# Mutating a minibinder against a bacterial tyrosine kinase

The starting design is a 63-residue minibinder that pairs two of its strands with the backbone of its target, a bacterial non-specific protein-tyrosine kinase.

Target: MRKNNSRSLVRKEETKDIGTILIEAGKLTPSELEKIIEFQKRYNLLFGEAAVKLHFLKEEDVTWALAVQFSYPYLKKGENTISKEVIAIHEPFSPQVETIRTIRSEMVLSGVGSKIKTIAVISPDDGEGKTFVSSNLAAVFAQLGSKTMLMDINFRRPRIHEIFNLRNNCGLSSLIIRRADLSQAVQFRLIPSLHIMPSGPKPPNPVELLGWQETRELISSIKNLYDVVIIDTPSFLKSGDALLISNLSDAVIIVVAKGYTKVDSFGQVKKQLDSSGVRIIGSLINETGKKDKKIVNGLSSWQVKRLLRWRGFKRQRWLSS

Starting binder: MKIIQVTDDVLAYQDDNGDWYIDAPDSESGLTALYSESRGEVVMDLSVDPEKDDVVVTYRKKK

A model of the two together, with the target as the first chain:
């Protein structure tokens, strides 16, 4: 924006061009961009209006690009206080973020943003990537323009405040015990549509607190203020917390870790959720890093399968029966 | 080591202790969908059959 000259000292040089963002994301070609600019100029349209009228972009693409553009000056300046784990902010053009946007789209098809508002992100154990998934899903929903809350209900080992470089002296626990109101417990506004509620001071008995009727009523009230509430949770098999949180939520997503999560652990989680009538809208395999795996001759299980396909077991039809 | 194909993109493998683990191919994204409600009317369950020392894939209609 060419502002009034007195106020533009640093703002303009930090803004990345929306066309460049879209080309780098693979959503436009340079030729298409030139056509959009010509059409925009001829008909005196906004960039996004021209792009959508020419059928080169969907409205969603424009909204996404604007959200990225809004965030870019902070990343450029090195004023980055947000963990690099939030790749939706730091690496918006990466294949990882594209996959997260696809997951978001599938969640919307399941009813998220309309009849489903609260989604708990759960996993059998620690270190499976719940917080990575929850943080990035919340970011991409907000970048789509959804009014989004990221709520940390992991009272035992909360990480959301560390990821977003926020204080944890006030949050969800403070609301439940009525030591704060909503405006005091909600933080962070880097992405305009994203609100963050840290867990707050650690309560002495998280399972008891989560069982209170006041907690249920509070979460129900909060969900009516947002289009989407993404909830980070403690590990499912190490306490009763995550099952209670799942029952407070409209739906859950299960995150497991590639080569780390046992089939039995996943089955136990599924069994308990099914017994409680919890709606599971998805399950994800996350590549978190290495746990020692069984290796055959220096090859991982997936490398062994690839070798079997290479040596004439390529059909897999007889292996899948 | 035993390897069982769960889906086109998902494997289960067994370690020396007899424990079964969920696995997937390396990918650029590092995320693979094991289940997505929006893609169908059935739910895929995984369990271990200790008598057969095997992983059982069960497809059930959504509740």
């Amino acid at each position: 924006m060419r502002k009034n000259n007195s106020r533009s000292l640093v703002r303009k040089e930090e803004t990345k061009d929306i066309g460049t963002i879209l080309i780098e994301a693979g959503k436009l070609t340079p030729s298409e961009l030139e056509k959009i600019i010509e059409f925009q100029k001829r008909y005196n349209l906004l960039f996004g209006e021209a792009a959508v009228k020419l059928h080169f972009l969907k409205e969603e693409d424009v909204t996404w690009a604007l959200a990225v553009q809004f965030s870019y000056p902070y990343l450029k300046k090195g004023e980055n206080t947000i963990s690099k784990e939030v790749i939706a902010i730091h690496e918006p053009f990466s294949p990882q973020v594209e996959t997260i946007r696809t997951i978001r789209s599938e969640m919307v098809l399941s009813g998220v943003g309309s009849k489903i508002k609260t989604i708990a992100v759960i996993s059998p154990d620690d270190g499976e990537g719940k917080t990575f998934v929850s943080s990035n899903l919340a970011a991409v929903f907000a970048q789509l323009g959804s009014k989004t809350m990221l709520m940390d209900i992991n009272f035992r080992r909360p990480r959301i405040h560390e990821i977003f470089n926020l204080r944890n002296n006030c949050g969800l626990s403070s609301l439940i015990i009525r030591r704060a109101d909503l405006s005091q417990a909600v933080q962070f506004r880097l992405i305009p549509s994203l609100h963050i509620m840290p867990s707050g001071p650690k309560p002495p008995n998280p399972v008891e607190l989560l069982g209170w009727q006041e907690t249920r009523e509070l979460i129900s009230s909060i969900k009516n203020l947002y289009d989407v509430v993404i909830i980070d949770t403690p590990s499912f098999l190490k306490s009763g917390d995550a099952l209670l949180i799942s029952n407070l939520s409209d739906a859950v997503i299960i995150v497991v870790a590639k080569g780390y999560t046992k089939v039995d652990s996943f089955g136990q989680v599924k069994k308990q959720l099914d017994s409680s009538g919890v709606r599971i809208i998805g399950s994800l395999i996350n590549e978190t890093g290495k746990k020692d795996k069984k290796i055959v001759n220096g090859l991982s299980s997936w490398q062994v399968k690839r070798l079997l396909r290479w040596r004439g077991f390529k059909r897999q039809r007889w292996l899948s029966s | 080591m035993k390897i069982i194909q769960v889906t086109d993109d998902v494997l289960a493998y067994q370690d020396d202790n007899g424990d079964w683990y969920i696995d997937a191919p390396d990918s650029e994204s590092g995320l693979t969908a094991l289940y997505s409600e929006s893609r169908g009317e059935v739910v895929m369950d995984l369990s271990v059959d200790p008598e057969k020392d095997d992983v059982v894939v069960t497809y059930r209609k959504k509740k």

Binder strand 4 runs along target S283 and I285, while strand 3 sets I22 against a hydrophobic patch around target F266. Below, residues numbered up to 63 are the binder's, and higher numbers are the target's. All structures and binding effects here are computed, not measured in a lab.

## 1. I22Q+E28A

I22 contacts V256, V263, F266 and I285, and loop residue E28 rests on P95. The pair is predicted to reduce affinity sharply. No reliable pose emerges, but burying a polar amide in that patch is a plausible cause.

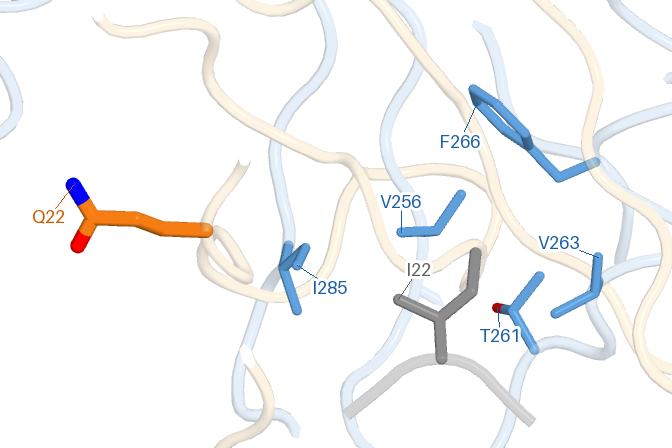
I22Q overlaid on the earlier pose near V256, V263, F266 and I285, with the old side chain gray, the new orange and target residues blue. In every panel, a dashed line is a polar contact in that particular model; the description keeps to bonds found in a majority of the models.

## 2. D15A+E37I

D15, in strand 2, has no steady partner, while loop residue E37 salt-bridges R279 and hydrogen-bonds to S110. This binder is predicted to stick worse than the reference, still the starting design. I37 lies against E106, M107 and I281, which probably fails to repay the lost polar bonds.

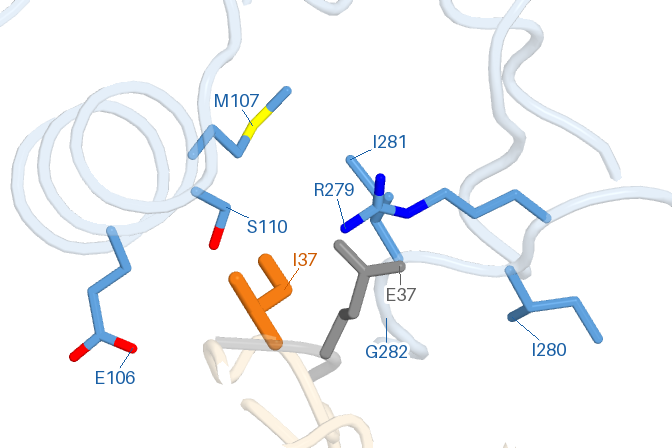
E37I among E106, M107, S110, R279 and I281.

## 3. D26V+S29N+Y35T

In the loop, D26 pairs with K258 and S29 bonds to T99. On strand 4, Y35 covers I280, I281 and G282. Predicted binding goes down. N29 keeps the T99 bond and T35 bonds to S283, so the missing salt bridge and ring packing are likelier costs.

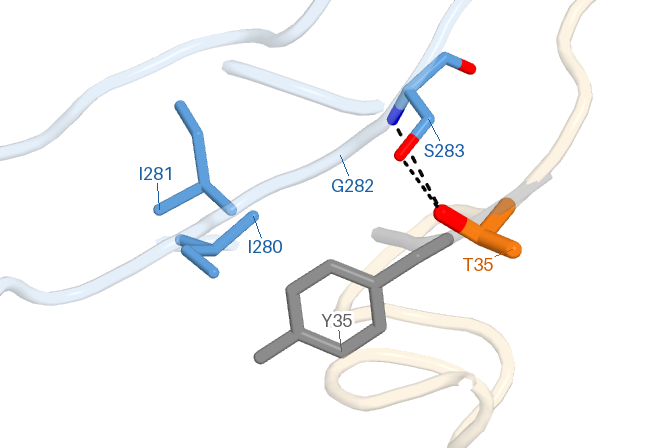
Y35T beside I280, I281, G282 and S283.

## 4. D19E+Y35F+S38A

Strand 3's D19 salt-bridges K262, Y35 lies along I280 to G282, and loop residue S38 touches E106 and L109. We'd expect stronger binding, and this becomes the reference. The pose shifts: F35 reaches I103, M107 and L284, A38's backbone bonds to S110 and I281, and E19 lacks the salt bridge. Shedding the ring's hydroxyl may suit those nonpolar neighbors, though no mutation is isolated.

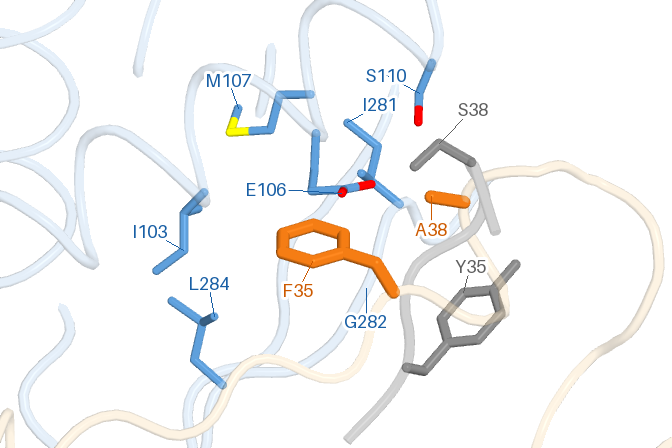
Y35F+S38A with I103, M107, S110, I281 and L284.

## 5. E19Y+W20M+A24Y

E19 touches K262, W20 lies against V263 and pairs with its backbone, and loop residue A24 contacts K258 and I285. This sequence is predicted to bind far more loosely. Without a trustworthy pose, losing the tryptophan ring and crowding position 24 are only candidate explanations.

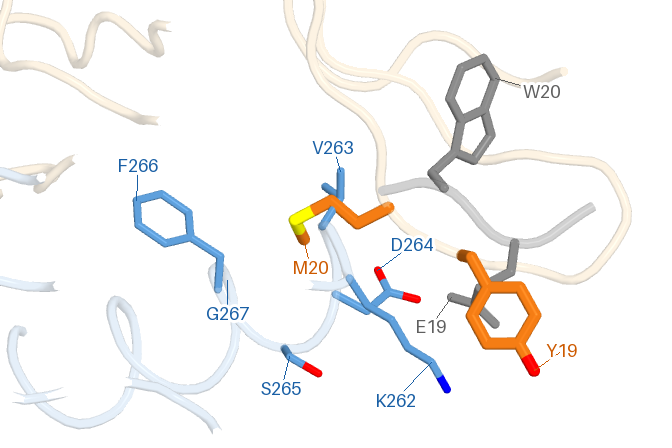
W20M+E19Y overlaid on the earlier pose near K262, V263 and D264.

## 6. I22W+G30N+E37W

I22 occupies the hydrophobic patch, G30 pairs with E287's backbone, and E37 salt-bridges K270 in this reference. The modelled effect is a large loss of affinity. N30 keeps its backbone bond, but W22 loses I285 and the T261 bond, and W37 cannot form the salt bridge. Tryptophan may be too bulky at 22.

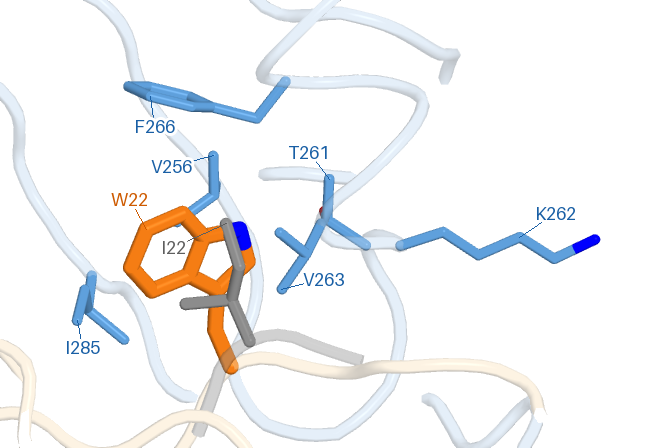
I22W among V256, T261, V263, F266 and I285.

## 7. V6I+D23N+A33V

V6 on strand 1 grazes Q316, D23 on strand 3 contacts K258, and A33 on strand 4 meets I103. This binder is predicted to stick better and becomes the reference. I6 has no steady partner, N23 stays on K258, and V33 only brushes the target, so local contacts explain little. The pose shifts again, with P25 meeting V304 and E37 back at R279.

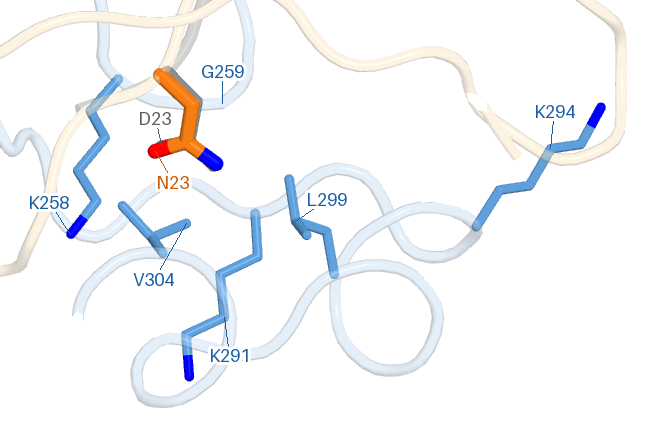
D23N near K258, G259 and V304.

## 8. F35L+E37M+L46Y

F35 now lies on I280, G282 and S283, E37 engages R279 and S110, and strand 5's L46 touches F266. Computed binding heads steeply downward. No dependable pose results, perhaps because a ring, a salt bridge and a hydrophobic contact are disturbed together.

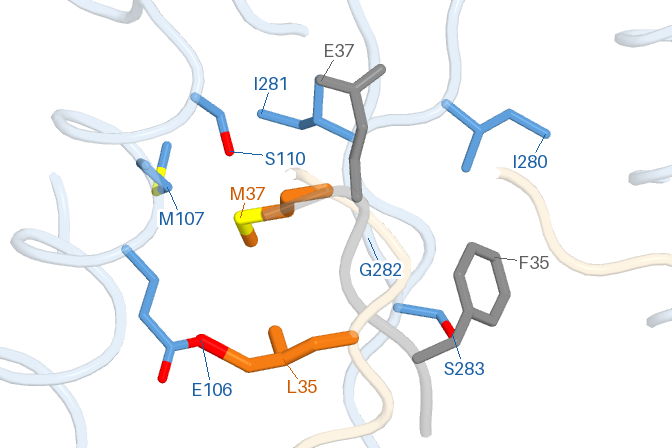
E37M+F35L with S110, I280, I281, G282 and S283.

## 9. Y21W+L31T+V55F

Y21 contacts G259, Y260, K262 and I295, L31 sits on I100 and N286, and strand 6's V55 grazes V263. We'd expect much weaker binding than the reference's. W21 trades G259 and I295 for N297, T31 bonds to N286 but leaves I100, and F55 meets V263. Lost nonpolar packing may outweigh the gains.

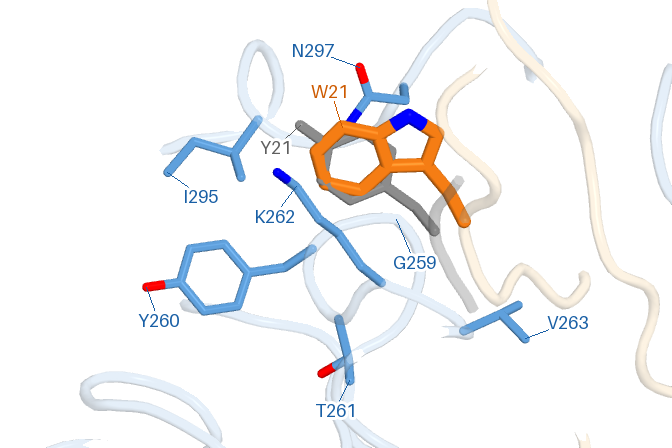
Y21W beside G259, Y260, K262, I295 and N297.

## 10. V33A+F35Y+A38S

These mutations restore starting residues where V33 brushes I103, F35 covers I280, G282 and S283, and A38 touches E106. The sequence is predicted to bind more loosely. A33 makes only light contact, Y35 packs much like F35, and S38 adds hydrogen bonds, so the contacts don't explain the drop.

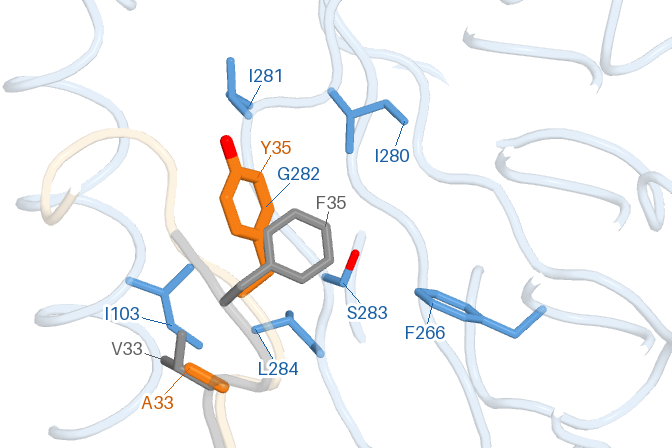
F35Y+V33A near I103, I280, I281, G282 and S283.

## 11. Y21N+F35L+L46E

Y21 lies on the target loop around Y260, F35 on I280, G282 and S283, and L46 on F266. The combination is predicted to cut affinity heavily. N21 keeps only K262, L35 swaps I280 for F266, and E46 has no stable contact. Losing both rings and placing a charge near F266 could each contribute.

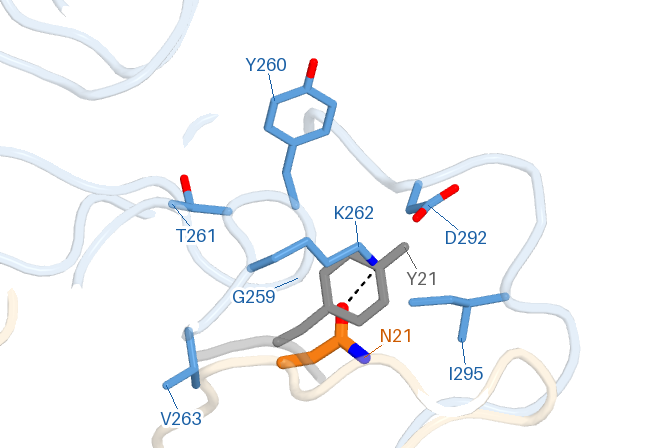
Y21N with G259, Y260, K262 and I295.

## 12. S29H+G30T+T32F

S29 hydrogen-bonds to T99, while G30 and T32 pair with the backbones of E287 and I285. This binder is predicted to stick less well than the reference. Both pairings survive, but H29 leaves T99 for P95 and S27 loses its bonds to E287, suggesting that bulk disrupts this loop's polar network.

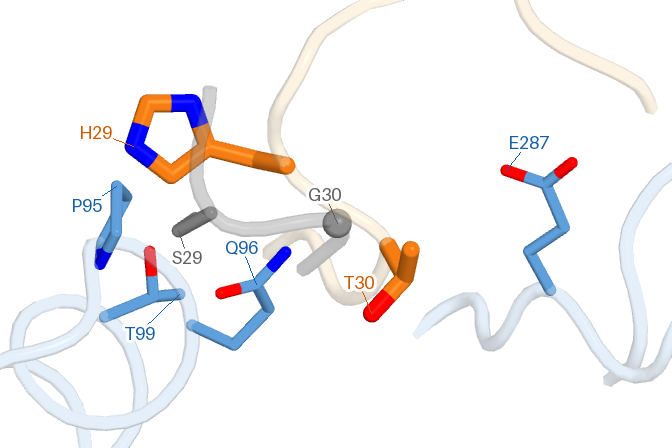
G30T+S29H near P95, Q96, T99 and E287.

## 13. I22F+D26Q+L34V

I22 and strand 4's L34 both contact F266 and I285, and D26 salt-bridges K258. The predicted direction for binding is downward. Like W22 earlier, F22 loses I285 and the T261 bond, hinting that rings fit poorly here. V34 also falls short of F266, and Q26 gives up the salt bridge.

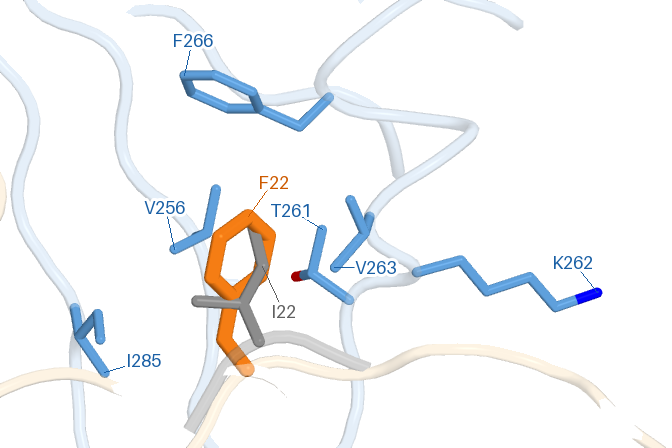
I22F among V256, T261, V263, F266 and I285.

## 14. V43I+M44D

Both strand 5 residues only skim K270. We'd expect stronger binding than the reference's, so both mutations carry forward. I43 and D44 each hydrogen-bond to K270 through their own backbones. Aspartate's charge may also suit the lysine, although no salt bridge appears.

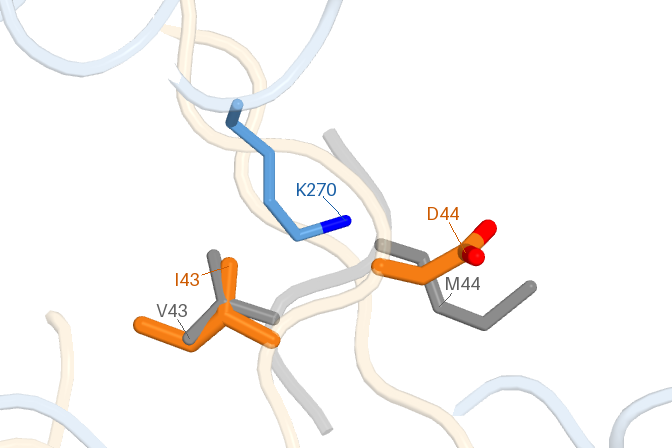
M44D+V43I beside K270.

## 15. A24Y+E37W

A24 lightly touches K258, I285 and V304, while E37 salt-bridges R279 and pairs with I281. This sequence is predicted to bind much more loosely. Y24 gains no firm contact, and W37 keeps I281 but loses R279. The lost charge pair and the bulk at 24 are both plausible causes.

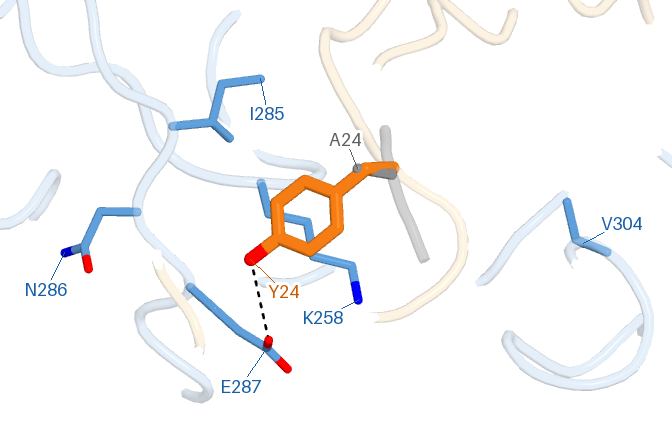
A24Y near K258, I285 and V304.

## The best design and what this target wants

The best is design 14, which carries V6I+D19E+D23N+A33V+Y35F+S38A+V43I+M44D and is predicted to bind far better than the start, with a confidently modelled interface.

Final binder: MKIIQITDDVLAYQDDNGEWYINAPDSESGLTVLFSEARGEVIDDLSVDPEKDDVVVTYRKKK

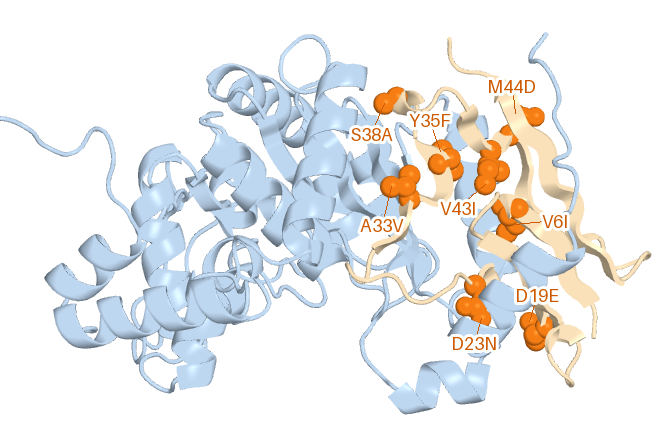
The final complex, with the target pale blue, the binder pale orange and side chains changed from the start as orange spheres.

Mutations always came in groups, so preferences at single positions are inferences. The predictions favor keeping the backbone pairing of binder W20, I22, G30, T32, L34, F35 and E37. They favor aliphatic I22, L34 and L46 around target F266, leucine at 31 against I100, and the rings of W20, Y21 and F35.

Around that core, they favor glutamate at 37 for R279, aspartate at 26 for K258, small residues at 24, 29, 30 and 38, and I43 with D44 beside K270. They argue against polar or aromatic residues at 22, nonaromatic ones at 35, hydrophobic ones at 37, and extra bulk in the loop leading into strand 4.